Mutating a nanobody against a Chloroflexota TIR domain protein

The starting design was a 125-residue nanobody set against a largely helical face of a TIR domain-containing protein from a Chloroflexota bacterium. All structures and binding outcomes described here were predicted by computation, and none was measured.

Target sequence: MTRTVFLSFAAEDQWLASALRSEAEHRGGGLEFRDSAVWEPFGRARRAHVERLLRACSATICLVGKTTWRSDAVNWEIRKSRQLGKRVIAVRLSPEVSRFPEALIKPGVTVLPRDIEEVARALDVAA

Starting nanobody: QVQLVESGGGSVQAGGSLRLSCAASGNISGIVQMGWFRQGPGKEREGVASIIRSSGTTYYTDSVKGRFTISQDNAKNTIYLQMNSLKPEDTAMYFCAGAAYRPDSLGSIKSTFYWGRGTQVTVSS

A model of the two together, with the target as the first chain:
């Protein structure tokens, strides 16, 4: 079963996000990722485009780096994902990440290390 | 088809230095960012440093800032990682990586990410 997942992350983390996608591809089927161009201005057009992508995804992963907590775009994307009834999980991009977007802070939120096998298990994706 | 080949790994005592090299070959014209990841025993793979080929802009993970320097020789399609003041915690398999980024028709970033086979760095106390 293929699960299409929206990735929410701060622009400075594009390199790390791209690496995680590649690790998922090498693992083999079951996960497909979508994101928006994170360098585009966070305005009405970007929000409309992101909403369209979110509706096509079954879940949202927030990739949490050093500056993710203060990203207006990331916080909006998480709130929109929850509003649309999408499951939201967090992945720390490094072990020392300790500060999370306010929109992500909820009892029972799943927070995972940067490990594609852990992510696949949490999303119930068969190999 | 892109091939990334690392060299320069080895064993060194704490406080020592090593210089890693990564040569890229094949259809590399689309690669816009190159860098290094590492994975220590029982640890997650983590980013170490990267460089944007066109601008020379660099990024470093906090644990290596001030000790490691990434650089490039675009005429040779090669990047380097100068590792100074090495610590036992730097012990890991070091992987070269390269990324091509393209917008897709939906406005998402589509990326193709290439990995080297890795070179071992071992730092003894």
């Amino acid at each position: 079963m293929t699960r299409t997942v929206f990735l929410s992350f701060a622009a400075e983390d594009q390199w790390l996000a791209s690496a995680l996608r590649s690790e998922a591809e090498h693992r083999g089927g079951g996960l497909e990722f979508r994101d928006s161009a994170v360098w585009e201005p966070f305005g009405r057009a970007r929000r409309a485009h992101v909403e369209r992508l979110l509706r096509a995804c079954s879940a949202t992963i927030c990739l949490v780096g050093k500056t993710t907590w203060r990203s207006d775009a990331v916080n909006w994307e998480i709130r929109k994902s929850r509003q649309l009834g999408k499951r939201v999980i967090a992945v720390r991009l490094s072990p020392e990440v300790s500060r999370f977007p306010e929109a992500l802070i909820k009892p029972g939120v799943t927070v995972l290390p940067r490990d594609i096998e852990e992510v696949a298990r949490a999303l119930d994706v068969a190999a | 088809q892109v091939q990334l080949v690392e060299s320069g790994g080895g064993s060194v005592q704490a406080g020592g230095s090593l210089r890693l090299s990564c040569a890229a070959s094949g259809n590399i014209s689309g690669i816009v960012q190159m860098g290094w990841f590492r994975q220590g025993p029982g640890k997650e793979r983590e980013g170490v440093a990267s460089i944007i080929r066109s601008s020379g802009t660099t990024y470093y993970t906090d644990s290596v800032k001030g000790r490691f320097t990434i650089s490039q020789d675009n005429a040779k399609n090669t990047i380097y990682l100068q590792m100074n003041s090495l610590k036992p915690e730097d012990t890991a398999m070091y992987f070269c990586a390269g990324a091509a980024y393209r917008p897709d028709s939906l406005g998402s970033i589509k990326s193709t990410f290439y990995w080297g086979r890795g070179t071992q760095v071992t730092v003894s106390s």

Residues are numbered sequentially along each chain, not by an antibody scheme. The interface centered on the target's Trp15, which was surrounded by the binder's Gln33 in CDR1, Ser50 in CDR2, framework Phe37, and Ala97, Ala99 and Phe113 in CDR3. Farther along that target helix, Ser18 and Ser22 formed hydrogen bonds with binder Ser111 and Trp115, respectively. Binder Asp62 made a salt bridge with target Lys66. Each round mutated the best design so far, called the incumbent, and was judged against it.

Round 1 applied A99N/L106Y in CDR3, and binding was predicted to weaken greatly. Binder Ala99 had rested against target Trp15, while Leu106 only grazed target His49 and Leu53. The variant could not be placed reliably on the target. Both side chains had grown, so crowding was possible, but neither mutation could be singled out.

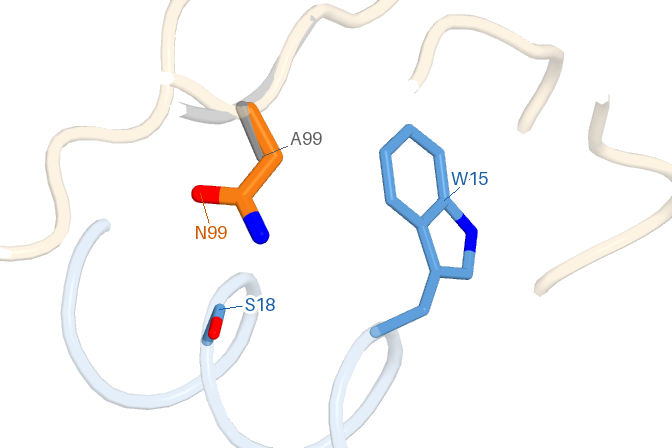
A99N overlaid on the earlier pose near target Trp15 and Ser18, with the old side chain gray, the new one orange and target residues blue. Dashes in these pictures mark polar contacts in a single prediction; the description keeps to bonds found in a majority of the models.

Round 2 tested Q33I, which was modelled as a far weaker binder than the incumbent. Binder Gln33 had lain against target Trp15, and isoleucine replaced its flexible, polar side chain with a branched hydrocarbon. No dependable pose emerged to explain the loss.

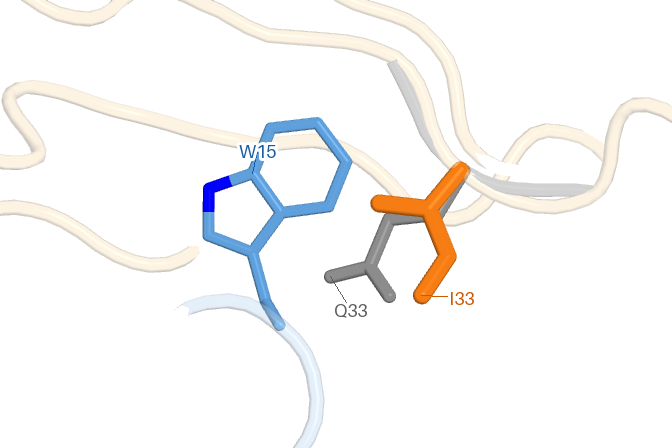
Q33I overlaid on the earlier pose beside target Trp15.

With Y101R/F113M in round 3, binding was expected to decrease. Binder residue 101 moved from target Gln14 to Trp39, and Met113 kept the phenylalanine's contacts with target Trp15, Ser18 and Ser22 but lost Ala19. The nanobody shifted, gaining a hydrogen bond from Gln33 to target Gln14 while losing that from Ser111 to target Ser18. The two mutations' shares in the decline were unclear.

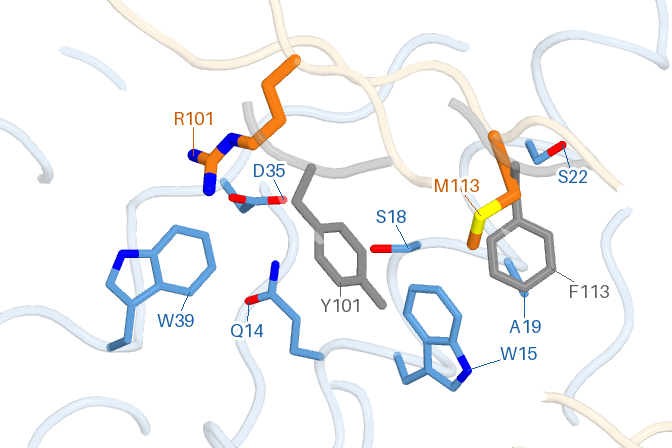
Y101R/F113M with target Gln14, Trp15, Ser18, Ala19, Ser22 and Trp39.

For L106T/S111W in round 4, predicted binding deteriorated sharply. Binder Leu106 had been marginal to the interface, whereas Ser111 had hydrogen-bonded to target Ser18. Exchanging that small hydroxyl for a bulky indole may have obstructed the helix, although the paired mutation and the lack of a trustworthy pose left this uncertain.

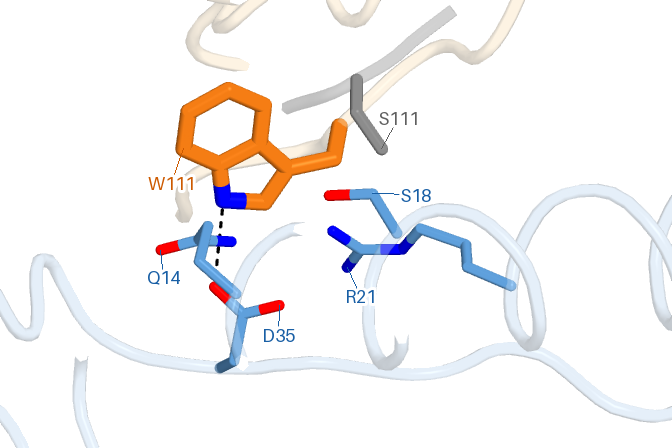
S111W with target Gln14, Ser18, Arg21 and Asp35.

Predicted affinity for A97V, in round 5, was severely compromised. The methyl group of binder Ala97 had touched target Trp15, and the valine variant found no convincing placement. This suggested little room for a branched side chain beside the indole ring.

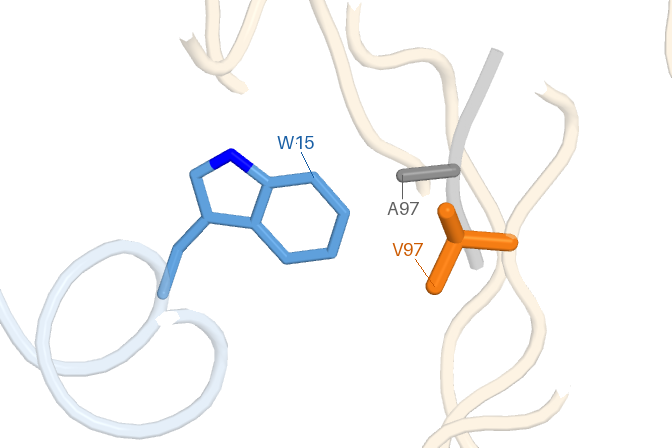
A97V beside target Trp15.

When F113M was applied alone in round 6, binding was predicted to weaken. Binder Met113 reached the same target residues as the phenylalanine: Trp15, Ser18, Ala19 and Ser22. Elsewhere, binder Asp104 gained a salt bridge with target Arg34, but Ala99 lost touch with target Trp15. In this design, the peripheral gains may not have repaid a looser fit around the tryptophan.

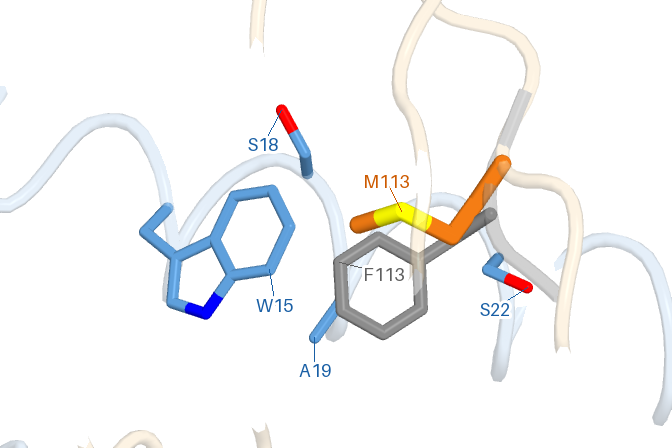
F113M with target Trp15, Ser18, Ala19 and Ser22.

Against the incumbent, the Y101Q variant of round 7 was computed to be much the weaker binder. Tyr101 in CDR3 had leaned on target Gln14, and with glutamine there the nanobody could not be positioned with confidence. The broad aromatic ring perhaps supported the contact or the shape of the loop.

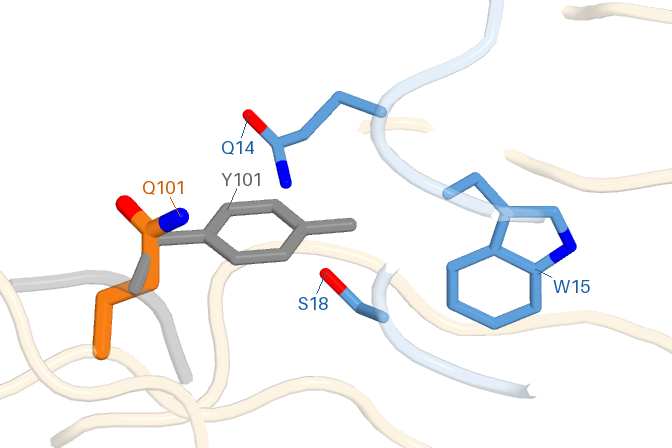
Y101Q overlaid on the earlier pose near target Gln14, Trp15 and Ser18.

Round 8 introduced A99D/I109G in CDR3, and binding was expected to increase. Binder Asp99 still met target Trp15. Ile109 had made backbone hydrogen bonds with target Arg21 and Asp35 and touched Ala37, whereas Gly109 merely brushed Arg21. The pose shifted, adding a hydrogen bond from binder Gln33 to target Gln14, a backbone hydrogen bond from Trp36 to target Trp15, and a salt bridge from Glu44 to target Arg114. Losses included the bridge to target Lys66 and the bond from Ser111 to target Ser18. Glycine's flexibility may have let the loop resettle, but neither mutation was isolated. Both were carried forward in the new incumbent.

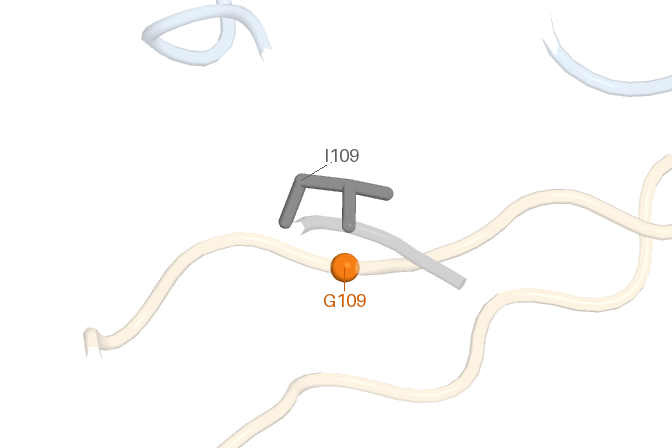
I109G, with the old binder overlaid on the new pose and no target residue near enough to draw.

For S111G in round 9, modelled binding deteriorated. Binder Ser111 had by now come to touch target Ser22 and make a backbone hydrogen bond with Glu25. Glycine, having no side chain, kept only the backbone bond. Binder Asp99 gained polar links to target Ser18 and Arg21, but Ala49 lost its backbone bond to target Trp15, and Ser108 its hydrogen bond to target Arg34. The losses apparently weighed more.

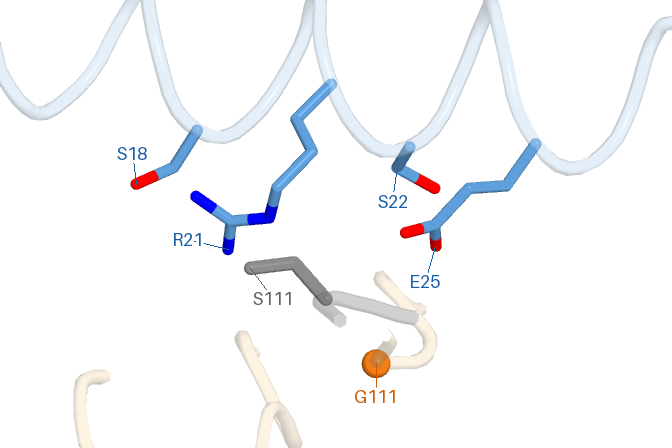
S111G with target Ser18, Arg21, Ser22 and Glu25.

Round 10 tried Q33I on the new incumbent, and predicted affinity was badly compromised. Binder Ile33 touched target Gln14, Trp15 and Trp39, but could not replace the amide's hydrogen bond to Gln14. Binder Val32, Tyr59 and Asp62 gained contacts, while Ser50 also lost a hydrogen bond to target Gln14 and Phe37 parted from target Leu16. In this setting, added hydrophobic contact seemed insufficient compensation.

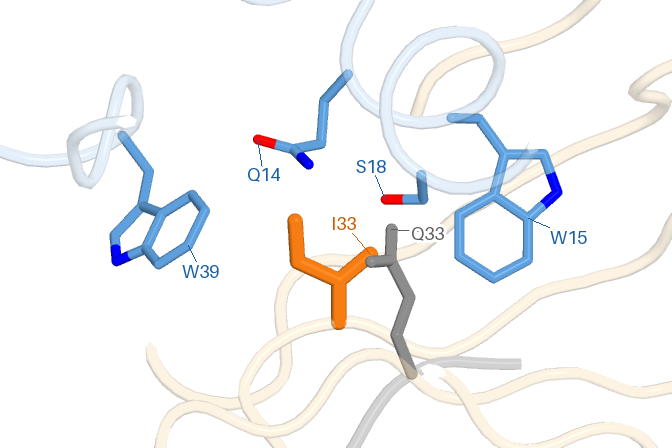
Q33I with target Gln14, Trp15, Ser18 and Trp39.

When Q33V/Y59H was applied in round 11, binding was predicted to weaken drastically. Valine removed the binder amide that had bonded to target Gln14, and histidine shrank the CDR2 ring that had covered target Ala11 and Gln14. Both mutations thus disturbed one patch, but no reliable complex was available to separate their effects.

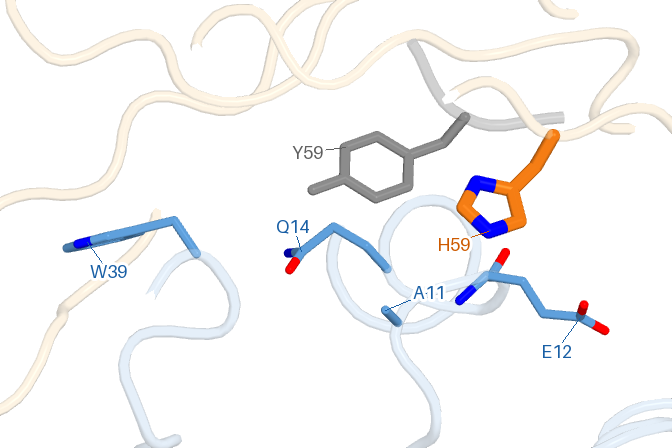
Y59H with target Ala11, Glu12, Gln14 and Trp39.

Compared with the incumbent, A97N/S111N in round 12 was predicted to be a far weaker binder. Binder Ala97 had adjoined target Trp15, and Ser111 had engaged target Ser22 and Glu25. The variant's pose was too uncertain to read. Crowding at position 97 would agree with the earlier valine result, though Asn111 could also have contributed.

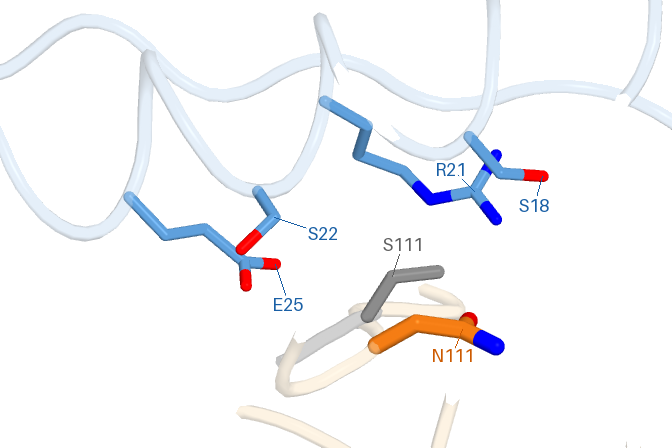
S111N overlaid on the earlier pose near target Ser18, Arg21, Ser22 and Glu25.

With Q33S/T112S in round 13, binding was expected to fall steeply. Serine at binder position 33 remained polar but may have been too short to span target Gln14 and Trp15. Thr112 in CDR3 had only skimmed target Ser22, Glu25 and His26, yet could have mattered to loop shape. No credible pose settled the question.

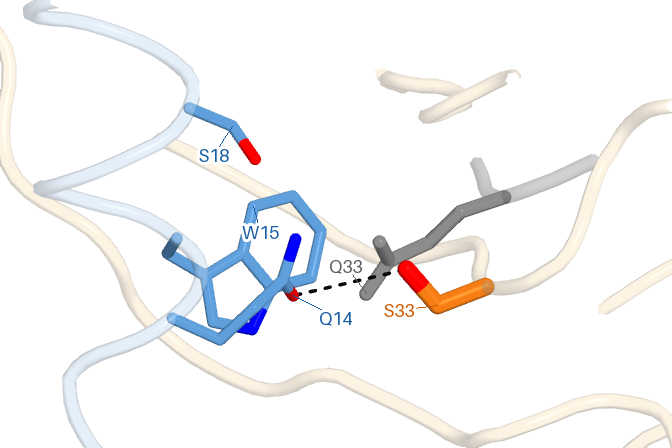
Q33S with target Gln14, Trp15 and Ser18.

For Q33I/S111G in round 14, predicted binding improved, and the variant became the incumbent. Binder Ile33 gave up the hydrogen bond to target Gln14 and nestled against Gln14, Trp15 and Trp39, a plausible home for an aliphatic side chain. Residue 111 left target Ser22, and its backbone hydrogen bond moved from Glu25 to Arg21. Binder Val32 reached target Trp39, Tyr59 reached target Glu12, and Asp62 recovered its bridge to target Lys66, while the bridge to target Arg114 disappeared.

Each mutation alone had made the same parent worse, so the benefit belonged to the pair. Because the gains at Val32, Tyr59 and Asp62 had also appeared in round 10, they could not by themselves explain the reversal. Possibly glycine allowed CDR3 to adapt to the seating that isoleucine imposed.

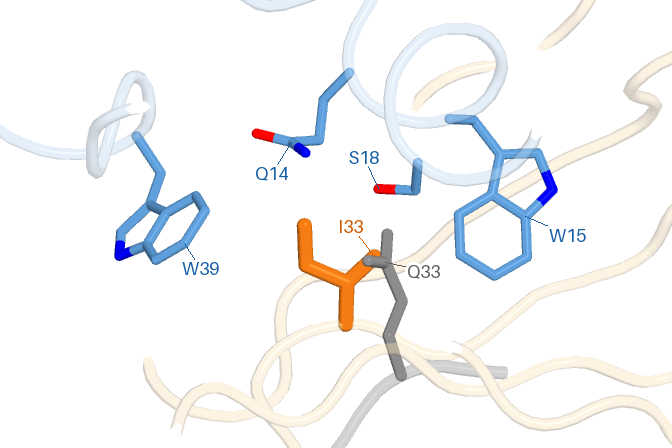
The Q33I site of the double mutant, with target Gln14, Trp15, Ser18 and Trp39.

Round 15 returned to F113M, and predicted affinity improved, so the methionine was carried forward. Binder residue 113 contacted target Trp15, Ser18 and Ser22 both before and after, and the contacts therefore did not explain the gain. Since the same mutation had hurt the starting design, a flexible thioether may have suited the helix only after the surrounding interface had rearranged.

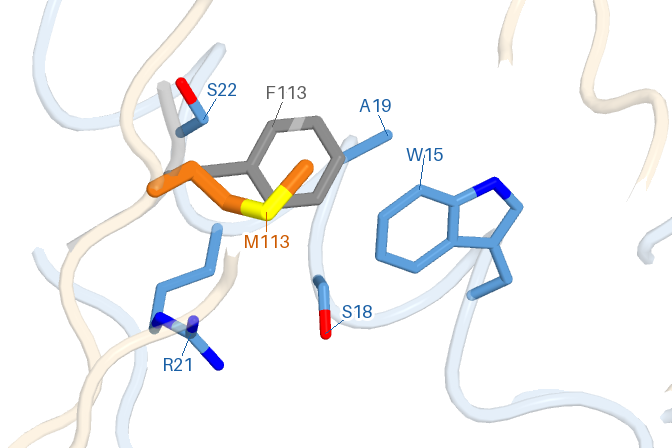
F113M with target Trp15, Ser18, Ala19, Arg21 and Ser22.

When S50I was applied in round 16, modelled binding weakened greatly. Ser50 in CDR2 had sat against target Trp15, and the larger isoleucine touched Gln14 as well. The pose shifted and, despite some new contacts, lost the bridge to target Lys66, the contact of Phe37 with target Ala19, and a hydrogen bond from Tyr101 to target Arg21. Extra bulk beside the tryptophan probably displaced the nanobody.

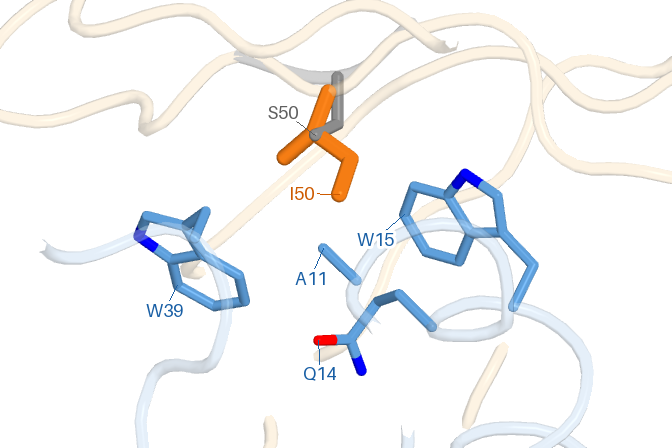
S50I, with the old binder overlaid on the new pose, near target Ala11, Gln14, Trp15 and Trp39.

Versus the incumbent, K110I in round 17 was computed to be a much weaker binder. Lys110 in CDR3 had formed salt bridges with target Glu25 and Glu32 while lying along Arg34. Isoleucine, shorter and uncharged, made no lasting target contact. Binder Tyr101, Asp104 and Leu106 also lost polar links to target Arg21, Arg34 and Arg52, respectively, suggesting that the lysine had anchored much of the loop.

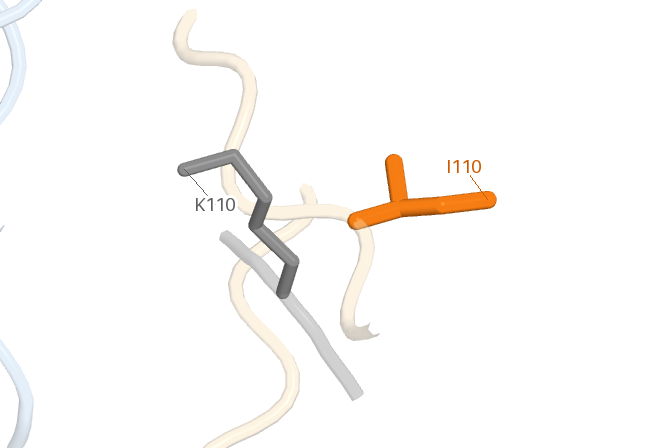
K110I, with the old binder overlaid on the new pose and no target residue near enough to draw.

The best design overall was that of round 15, which carried Q33I/A99D/I109G/S111G/F113M. It was predicted to bind far better than the starting nanobody, and its interface was modelled with confidence.

Final nanobody: QVQLVESGGGSVQAGGSLRLSCAASGNISGIVIMGWFRQGPGKEREGVASIIRSSGTTYYTDSVKGRFTISQDNAKNTIYLQMNSLKPEDTAMYFCAGDAYRPDSLGSGKGTMYWGRGTQVTVSS

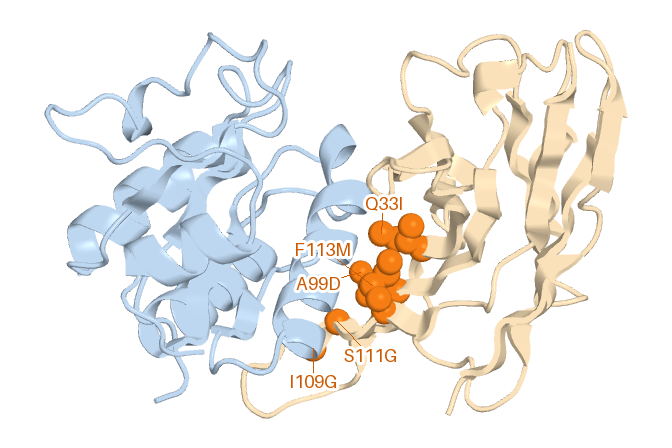
The whole final complex, with the target pale blue, the binder pale orange and side chains that differ from the start as orange spheres.

Taken together, the predictions favored a binder that enclosed target Trp15 without crowding it. That meant small side chains at binder positions 50 and 97, with Phe37 and a hydrophobic residue at 113 alongside. Isoleucine at 33 extended this surface to target Trp39 but was favored only together with Gly111. Otherwise glutamine did better. Likewise, methionine surpassed phenylalanine at 113 only in the remodelled interface.

Around that center, the predictions favored a CDR3 with complementary charges: Asp99 facing target Arg21, Asp104 facing target Arg34, and Lys110 bridging target Glu25 and Glu32. Tyr101 supplied an aromatic ring against target Trp39 and hydrogen bonds to Arg21 and Asp35, while glycines at 109 and 111 made backbone bonds to target Arg34 and Arg21. The changes to avoid were added bulk at 50 or 97, loss of the positive charge at 110 and, on evidence from the starting design, replacement of Tyr101. Variants with larger residues at 111 also fared poorly, though always alongside another mutation. At positions 33, 111 and 113, the favored side chain depended on what the rest of the binder already carried.